# Fitting an antibody Fv to Staphylococcus aureus NrdI

One loop glutamate of the target, NrdI, had mixed company in the starting complex: an antibody arginine formed a salt bridge with it, while a like-charged aspartate sat close by. All structures and binding effects here were computed by prediction, not measured.

Target: MKIIYFSFTGNVRRFIKRTELENTLEITAENCMEPVHEPFIIVTGTIGFGEVPEPVQSFLEVNHQYIRGVAASGNRNWGLNFAKAGRTISEEYNVPLLMKFELHGKNKDVIEFKNKVGNFNENHGREKVQSY

Starting Fv: VH: EVQLVESGGGLVQPGGSLRLSCAASGFLLIDYTMNWVRQAPGKGLEWVGQIRSLALLSTTHYAESVKGRFTISRDDSKNSLYLQMNSLKTEDTAVYYCARFGGLLNKDDYWGQGTTVTVSS VL: DIVMTQTPLSLSVTPGQPASISCKSSQSLVGNSGKTFLNWVLQKPGQSPQRLIYEASNRDSGVPDRFSGSGSGTDFTLKISRVEAEDVGVYYCMQTKGLPTFGQGTKLEIK

Backbone model:
């Protein structure tokens, strides 16, 4: 399963690096409009009042048909808006919100994410998977 | 509460310069594409230009009618958007609005109250 | 460079009667996502522009249900089922698929 991610301040990048997953792609201003043509899980930060970063929106405009799940990083100081970009993407494309984590995540968050990605690989071929 | 407040309009002679400001509150300008739109007296709305978010490298785009004369910039410390207008012409006379337009996933639309620029001899 | 063409440019309507405004784009406003990047914007006398409809047919919060948007691709319509005095102003179609552009505007007046 391909992992597509966007990192504002390096938090998401550090989280993904700690997973040691190999099939990863960081969204940049330069590649955010490139098609990927394969299933992916997206991992993103949150901006403003829990909104989706512009590069992530550009990427999904092109690649939305391949999204299979989402995870989101945020700051708990935003309260109800904590990691809300993940919920927004999950609801728009009817894909599971796999998890939310704070900043670069704790070691338990990295382990949880790897397990959820592994379960997704076992269930490859399902149209959608709910995760709570 | 989101607010956009334009300022800096006034009377200027042809060939002159003027800088408009748009102060934003309730969100960070660096996170969004921001637009300038103008409306000449008795005429329709005309898009002037935009500046993209910092994550999209703050690239700027302009309508052909203003390209080379107008420059959009942002001051992140003041959360303010600017329109520098040089080599002004009488046809640049308009009310100028700053706006944040809804997009693919972030649907909200915001307009300021406008500021009036008059280019006259 | 997406050109937006509105018809009519002026409309005079008896209160309580329907109104219809057409907008055509020079190219499809359907994005790769399948969404349609067409908005309807109203500017009431002495006011800033305010969006009424987004994605061709979705009413913004607080917009009365007598307003409806329809169409897809390049042909769009805004309908007002029963025009009221408060509906006077200039209506613009606007696209955001590319760099934003507006139609010429349709001035709605009450007879």
């Amino acid at each position: 399963m391909k992992i597509i991610y966007f990192s504002f301040t390096g938090n998401v990048r550090r989280f993904i690096k700690r997973t040691e997953l190999e099939n990863t792609l960081e969204i940049t201003a330069e590649n955010c409009m490139e098609p990927v043509h394969e299933p992916f899980i997206i991992v993103t930060g949150t901006i403003g009042f829990g909104e989706v970063p512009e590069p992530v929106q550009s990427f999904l405009e092109v690649n939305h048909q391949y999204i299979r799940g989402v995870a989101a990083s945020g700051n708990r100081n935003w309260g109800l808006n904590f990691a809300k970009a993940g919920r927004t993407i999950s609801e728009e494309y009817n894909v599971p919100l796999l998890m939310k984590f704070e900043l670069h995540g704790k070691n338990k968050d990295v382990i949880e994410f790897k397990n959820k990605v592994g379960n997704f690989n076992e269930n490859h071929g399902r149209e959608k998977v709910q995760s709570y | 509460e989101v607010q956009l407040v334009e300022s800096g309009g006034g009377l200027v002679q042809p060939g002159g310069s003027l800088r408009l400001s748009c102060a934003a509150s309730g969100f960070l300008l660096i996170d969004y594409t921001m637009n300038w739109v103008r409306q000449a007296p008795g005429k329709g709305l005309e898009w002037v230009g935009q500046i993209r978010s910092l994550a999209l490298l703050s690239t700027t785009h302009y309508a052909e009618s203003v390209k080379g004369r107008f420059t959009i910039s942002r001051d992140d410390s003041k959360n303010s958007l600017y329109l520098q207008m040089n080599s002004l012409k009488t046809e640049d006379t308009a009310v100028y609005y700053c706006a944040r337009f809804g997009g693919l996933l972030n649907k909200d639309d915001y307009w300021g109250q406008g500021t009036t620029v008059t280019v006259s001899s | 460079d997406i050109v937006m063409t509105q018809t009519p440019l002026s409309l005079s309507v008896t209160p309580g009667q329907p109104a219809s405004i057409s907008c055509k784009s020079s190219q499809s406003l359907v994005g790769n996502s399948g969404k349609t990047f067409l908005n309807w914007v109203l500017q009431k006398p002495g006011q800033s522009p305010q969006r009424l409809i987004y994605e061709a047919s979705n009413r913004d919060s607080g917009v009365p249900d007598r307003f409806s948007g329809s169409g897809s691709g390049t042909d769009f319509t805004l309908k007002i089922s029963r025009v009221e005095a408060e509906d006077v102003g200039v209506y613009y179609c606007m696209q955001t698929k590319g760099l934003p552009t507006f139609g010429q505007g349709t001035k709605l007046e009450i007879k």

That glutamate was Glu51. Antibody residues are marked VH or VL, and all others belong to NrdI. Numbering is sequential along each chain. Each mutant was built on and compared with the incumbent, the best design so far.

## CDR-H3 and CDR-L1, from Glu51 to Glu61

In silico, VH R100H/G103Q left affinity about the same, so the incumbent stayed. VH His100 lacked the arginine's salt bridge to Glu51, and VH Gln103, like glycine, only grazed Gln57. New packing elsewhere on Phe8 and Gly48 may have compensated.

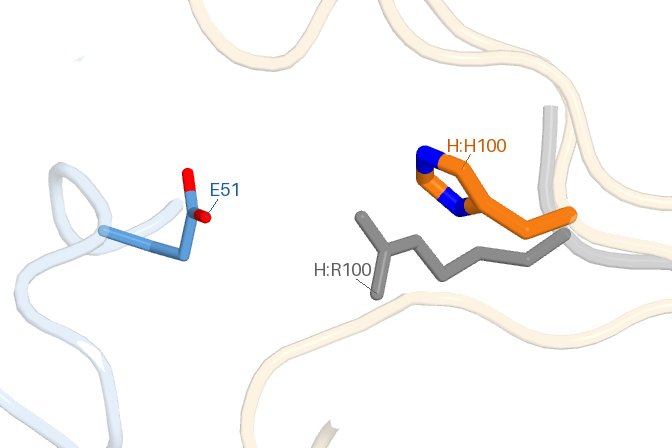
VH R100H beside Glu51, with the old side chain gray, the new one orange and target residues blue. In every panel, a dashed line is a polar contact in that particular model; a bond that most other predictions lack is treated as absent in the text.

When VL G31H was applied, predicted binding weakened. The glycine had hardly reached Glu61, whereas histidine packed against Met33 and hydrogen-bonded to its backbone. The pose shifted, and losing VH contacts with Ala29, Ile47 and Glu51 probably outweighed that gain.

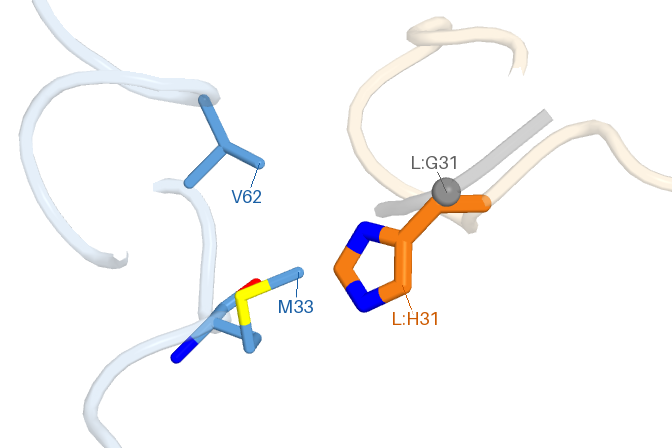
VL G31H near Met33 and Val62, with the old binder laid onto the new pose.

VH L104S left the Fv an equally good predicted binder and was not kept. Leucine's packing on Gln57, Leu60 and Glu61 gave way to a backbone hydrogen bond to Gln57. A new salt bridge from VH Lys107 to Glu92 may have helped cover the loss.

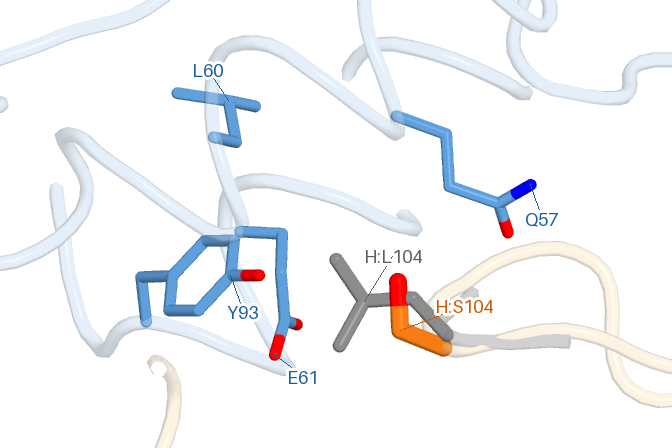
VH L104S with Gln57, Leu60, Glu61 and Tyr93.

## CDR-H1 and its neighboring loops

Engineered into the incumbent, VH D31E tightened modeled binding and was carried forward. Aspartate had rested on Ile47 alone. Glutamate kept that contact, reached Phe8 and hydrogen-bonded to the Gly48 backbone, presumably thanks to its extra methylene.

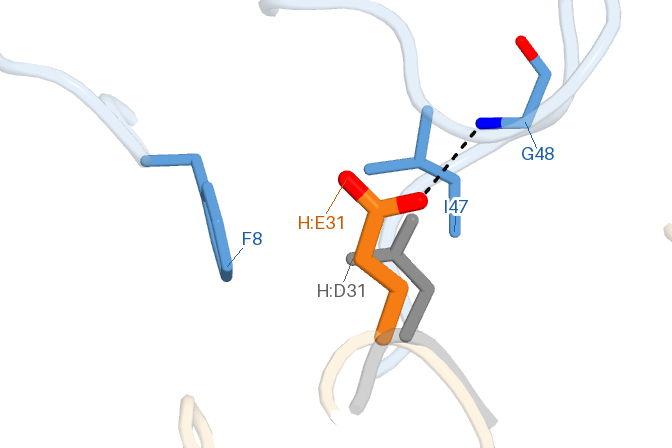
VH D31E with Phe8, Ile47 and Gly48.

I'd call VH E31I/T33H/L104Q a heavy loser for predicted binding. It removed the side chains that had hydrogen-bonded to Gly48 and Glu54, along with the leucine lying against the Gln57 helix. No reliable pose emerged, so neither new contacts nor a single culprit could be identified.

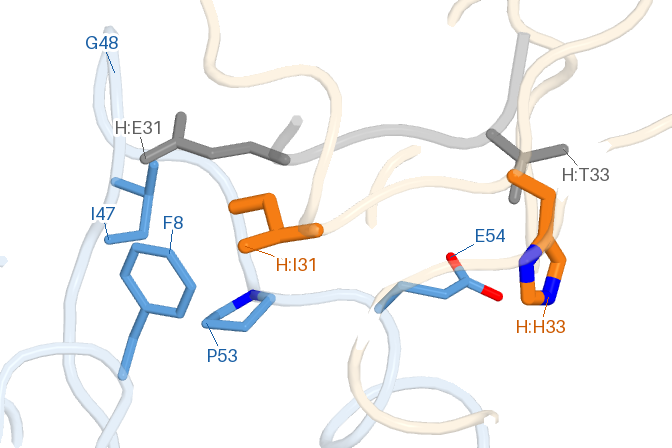
VH E31I/T33H with Phe8, Ile47, Gly48 and Glu54.

Modeled next was VH Y32R/L104Y/L105Y, which appeared to impair binding severely. VH Arg32 turned a hydrogen bond with Glu51 into a salt bridge, and both tyrosines kept much of the leucines' packing while hydrogen-bonding to Tyr93. However, VH Glu31 lost Phe8, Ile47 and Gly48, suggesting that the new side chains fitted at CDR-H1's expense.

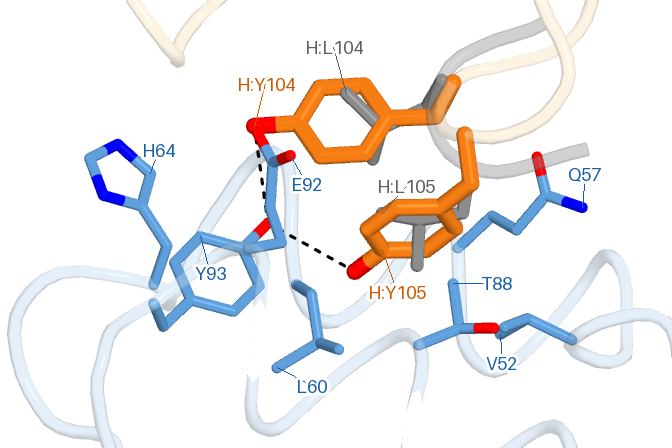
VH L104Y/L105Y with Val52, Gln57, Glu92 and Tyr93.

In silico, VH G26H/A55I with VL G31H lowered affinity sharply. The VH and VL histidines firmed up glancing contacts with Phe49 and Glu61, respectively. VH Ile55 kept Phe6 and Pro55 but lost Phe8, and VH Leu56 came off Ala29 and Pro55. The branched isoleucine may have disturbed CDR-H2, though the VL replacement had already scored poorly alone.

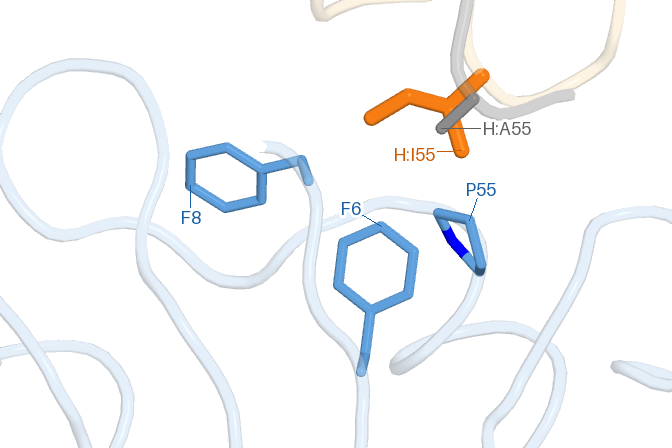
VH A55I with Phe6, Phe8 and Pro55.

When VH E31V and VL G31S were applied, computed binding weakened. The serine gained a hydrogen bond to Glu61, but the valine touched Glu51 in place of Phe8, Ile47 and Gly48. Its short, nonpolar side chain could not reproduce glutamate's hydrogen bond, a plausible cause of the drop.

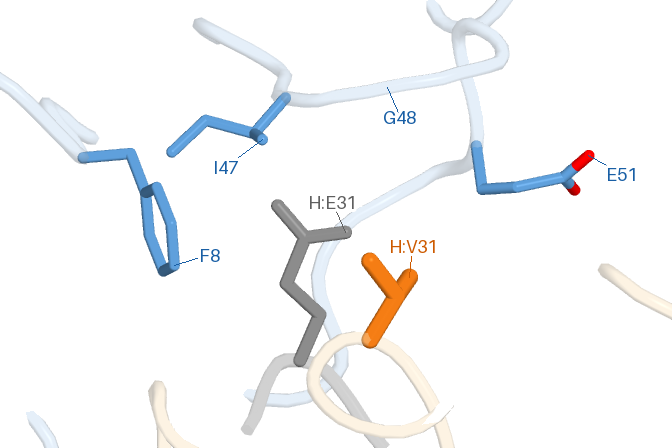
VH E31V with Phe8, Ile47, Gly48 and Glu51.

VH L56M left the Fv about as good a predicted binder and was not adopted here. Methionine retained leucine's packing on Ala29, Glu54 and Pro55 and added Cys32, apparently too little to matter.

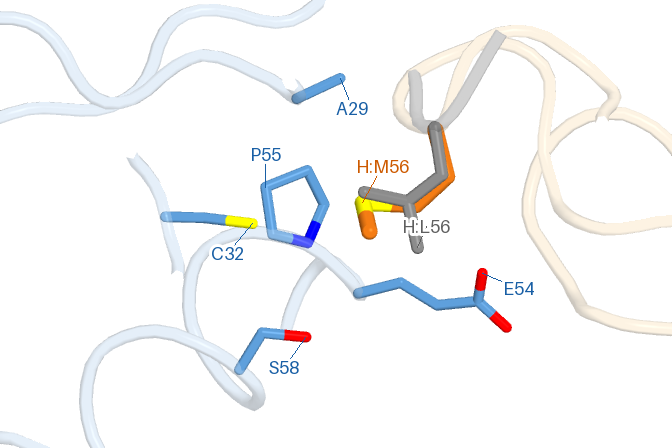
VH L56M with Ala29, Cys32, Glu54 and Pro55.

Engineered into the incumbent, VH Y32F with VL N32S preserved modeled binding without being kept. Phenylalanine gave up the hydroxyl's bond to Glu51 but still lay against Ile47 and Glu51, and now Gly48. Serine traded packing on Glu61 and a backbone bond to His64 for further hydrogen bonding to Glu61.

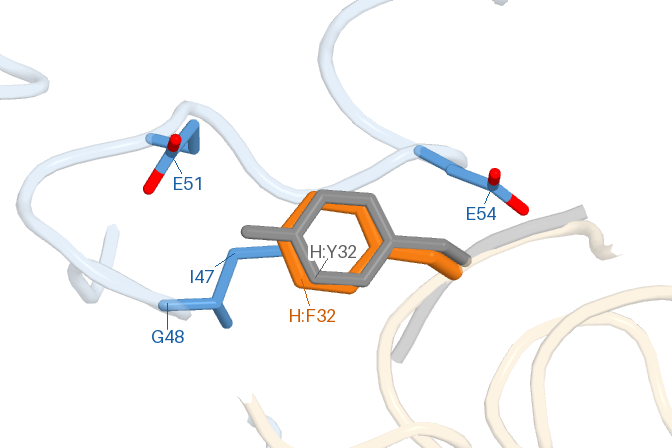
VH Y32F with Ile47, Gly48 and Glu51.

## Along CDR-H3

I'd call VH G103L/D109E a winner for predicted binding, and it became the incumbent. The contacts did not explain why: VH Leu103 still only brushed Gln57, and neither acid at VH 109 steadily touched NrdI.

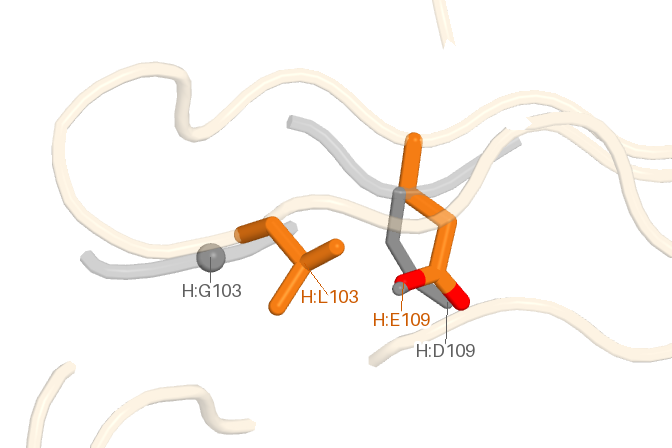
VH G103L/D109E, with no target residue close enough to draw.

Modeled next was VH R100N/L104T, which appeared to impair binding greatly. Asparagine lost the Glu51 salt bridge, and threonine scarcely met Gln57, where leucine had packed. Each position had tolerated a different replacement, so either the double loss or these particular side chains may have been responsible.

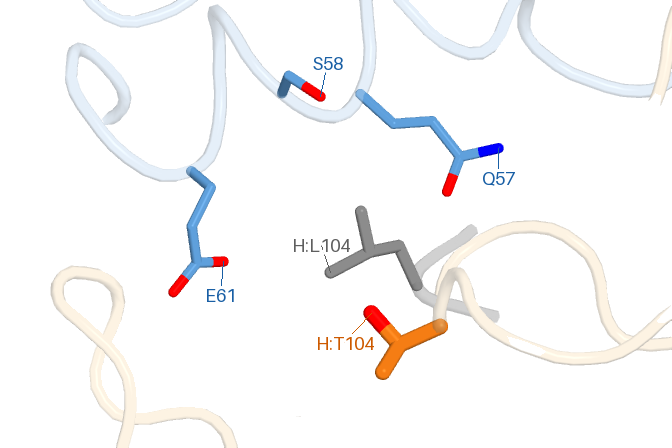
VH L104T with Gln57, Ser58 and Glu61.

## CDR-H2 and the edges of the site

In silico, VH I30Q/L56M/D108N raised affinity slightly and was carried forward. VH Gln30 gave up isoleucine's contact with Phe8, VH Met56 again added Cys32, and VH Asn108 hydrogen-bonded to Glu51 where aspartate had presented a like charge. Relieving that repulsion seemed the likeliest benefit, but it was never tested alone.

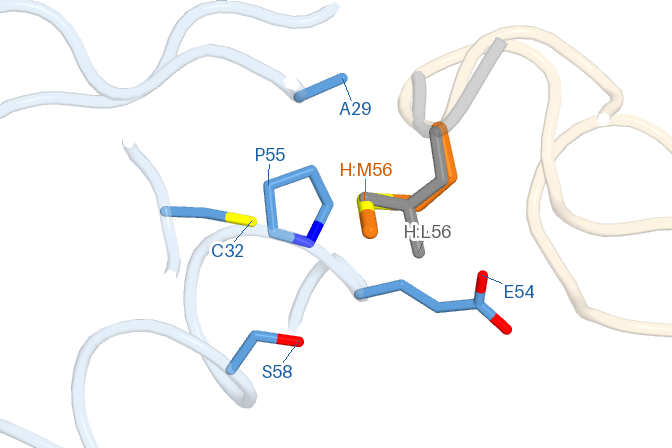
VH L56M beside Ala29, Cys32 and Pro55.

When VH Q30M/A55F/L103H was applied, predicted binding persisted about unchanged, and the incumbent stayed. VH Phe55 added Ile47 and Pro53 to alanine's contacts with Phe6, Phe8 and Pro55. VH Met30 found no steady partner and VH His103 merely skimmed Gln57, so broader packing brought no net gain.

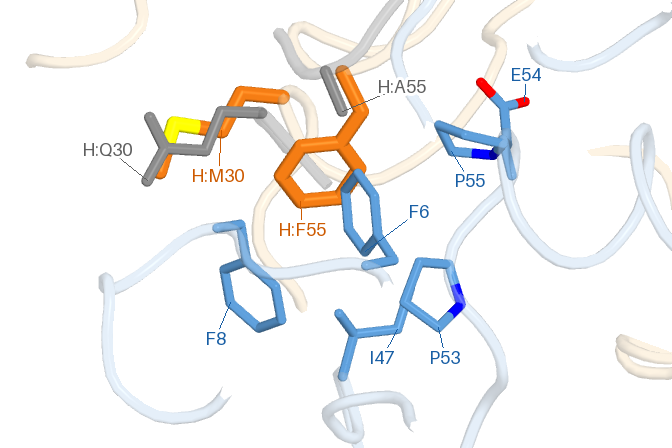
VH Q30M/A55F with Phe6, Phe8, Ile47, Pro53 and Pro55.

VL S33N left the Fv an equally good binder in the model and was set aside. Asparagine stayed against His64 but lost serine's hydrogen bonds to Glu61, perhaps offset by a salt bridge from VH Lys107 to Glu92.

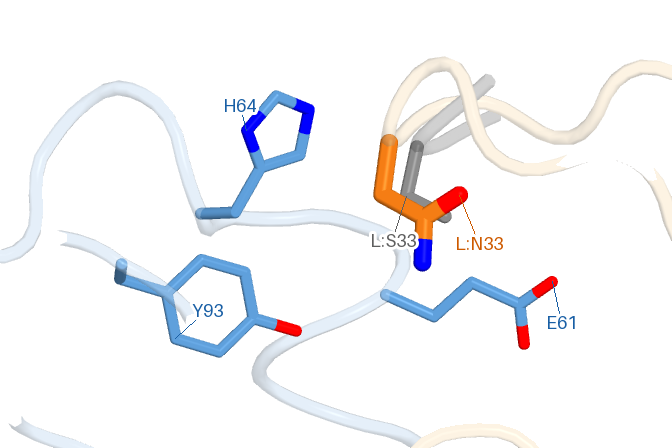
VL S33N with Glu61, His64 and Tyr93.

Engineered into the incumbent, VH M56I with VL K35H loosened predicted binding. Isoleucine held Ala29 but lost Cys32 and Pro55, while histidine reduced lysine's salt bridge with Glu92 to a hydrogen bond. Shorter reach, weaker charge pairing or both could have caused the decline.

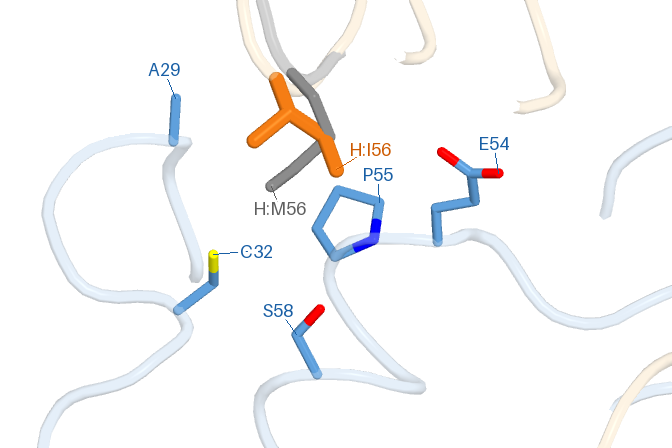
VH M56I with Ala29, Cys32 and Pro55.

I'd call VH Q30F neutral for predicted binding, and it was not kept. Phenylalanine packed against Phe8 where glutamine had no steady contact, suggesting that this edge position contributed little.

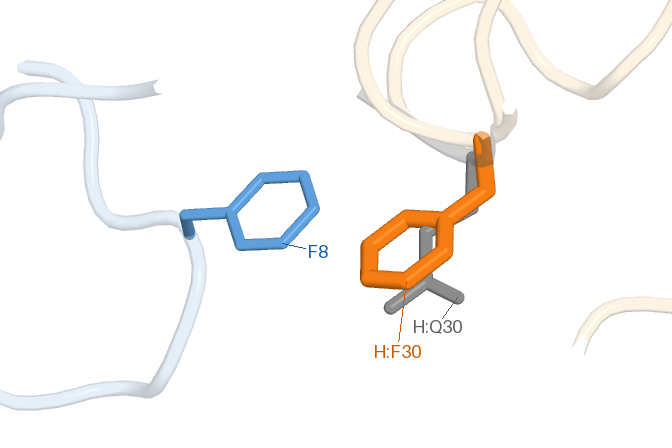
VH Q30F beside Phe8.

## The whole interface

The best design carried VH I30Q/D31E/L56M/G103L/D108N/D109E with VL unchanged. It was predicted to bind far better than the start, with a confidently modeled interface.

Final Fv: VH: EVQLVESGGGLVQPGGSLRLSCAASGFLLQEYTMNWVRQAPGKGLEWVGQIRSLAMLSTTHYAESVKGRFTISRDDSKNSLYLQMNSLKTEDTAVYYCARFGLLLNKNEYWGQGTTVTVSS VL: DIVMTQTPLSLSVTPGQPASISCKSSQSLVGNSGKTFLNWVLQKPGQSPQRLIYEASNRDSGVPDRFSGSGSGTDFTLKISRVEAEDVGVYYCMQTKGLPTFGQGTKLEIK

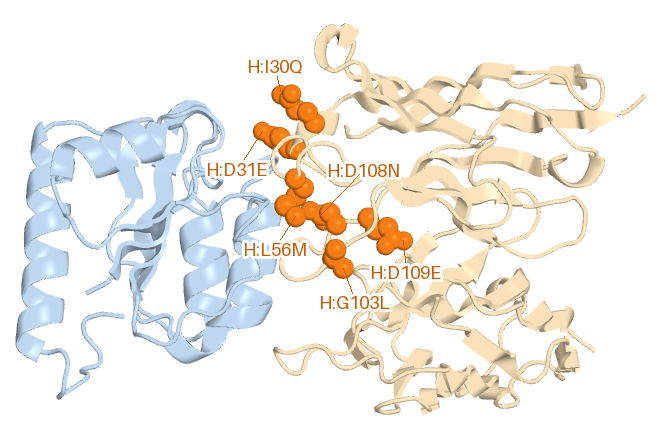
The final complex, with NrdI pale blue, the Fv pale orange and side chains that differ from the start as orange spheres.

The predictions favored a positive or hydrogen-bonding partner for each of the site's glutamates: VH Arg100 and Asn108 for Glu51; VH Thr33, Arg52 and Ser53 for Glu54; small polar residues at VL 32 and 33 for Glu61; and VL Lys35 for Glu92. Most of these were not tested individually. The clearest single preference was glutamate at VH 31, long enough to reach Phe8 and the Gly48 backbone.

For packing, they favored an aromatic ring at VH 32 against Ile47, methionine or leucine at VH 56 against Ala29 and Pro55, and keeping VH Leu105 against Val52 and Tyr93. They argued against histidine at VL 31 and, on the evidence of combined replacements only, against beta-branched residues at VH 31, 55 and 56, paired tyrosines at VH 104 and 105, and giving up VH Arg100 and Leu104 together.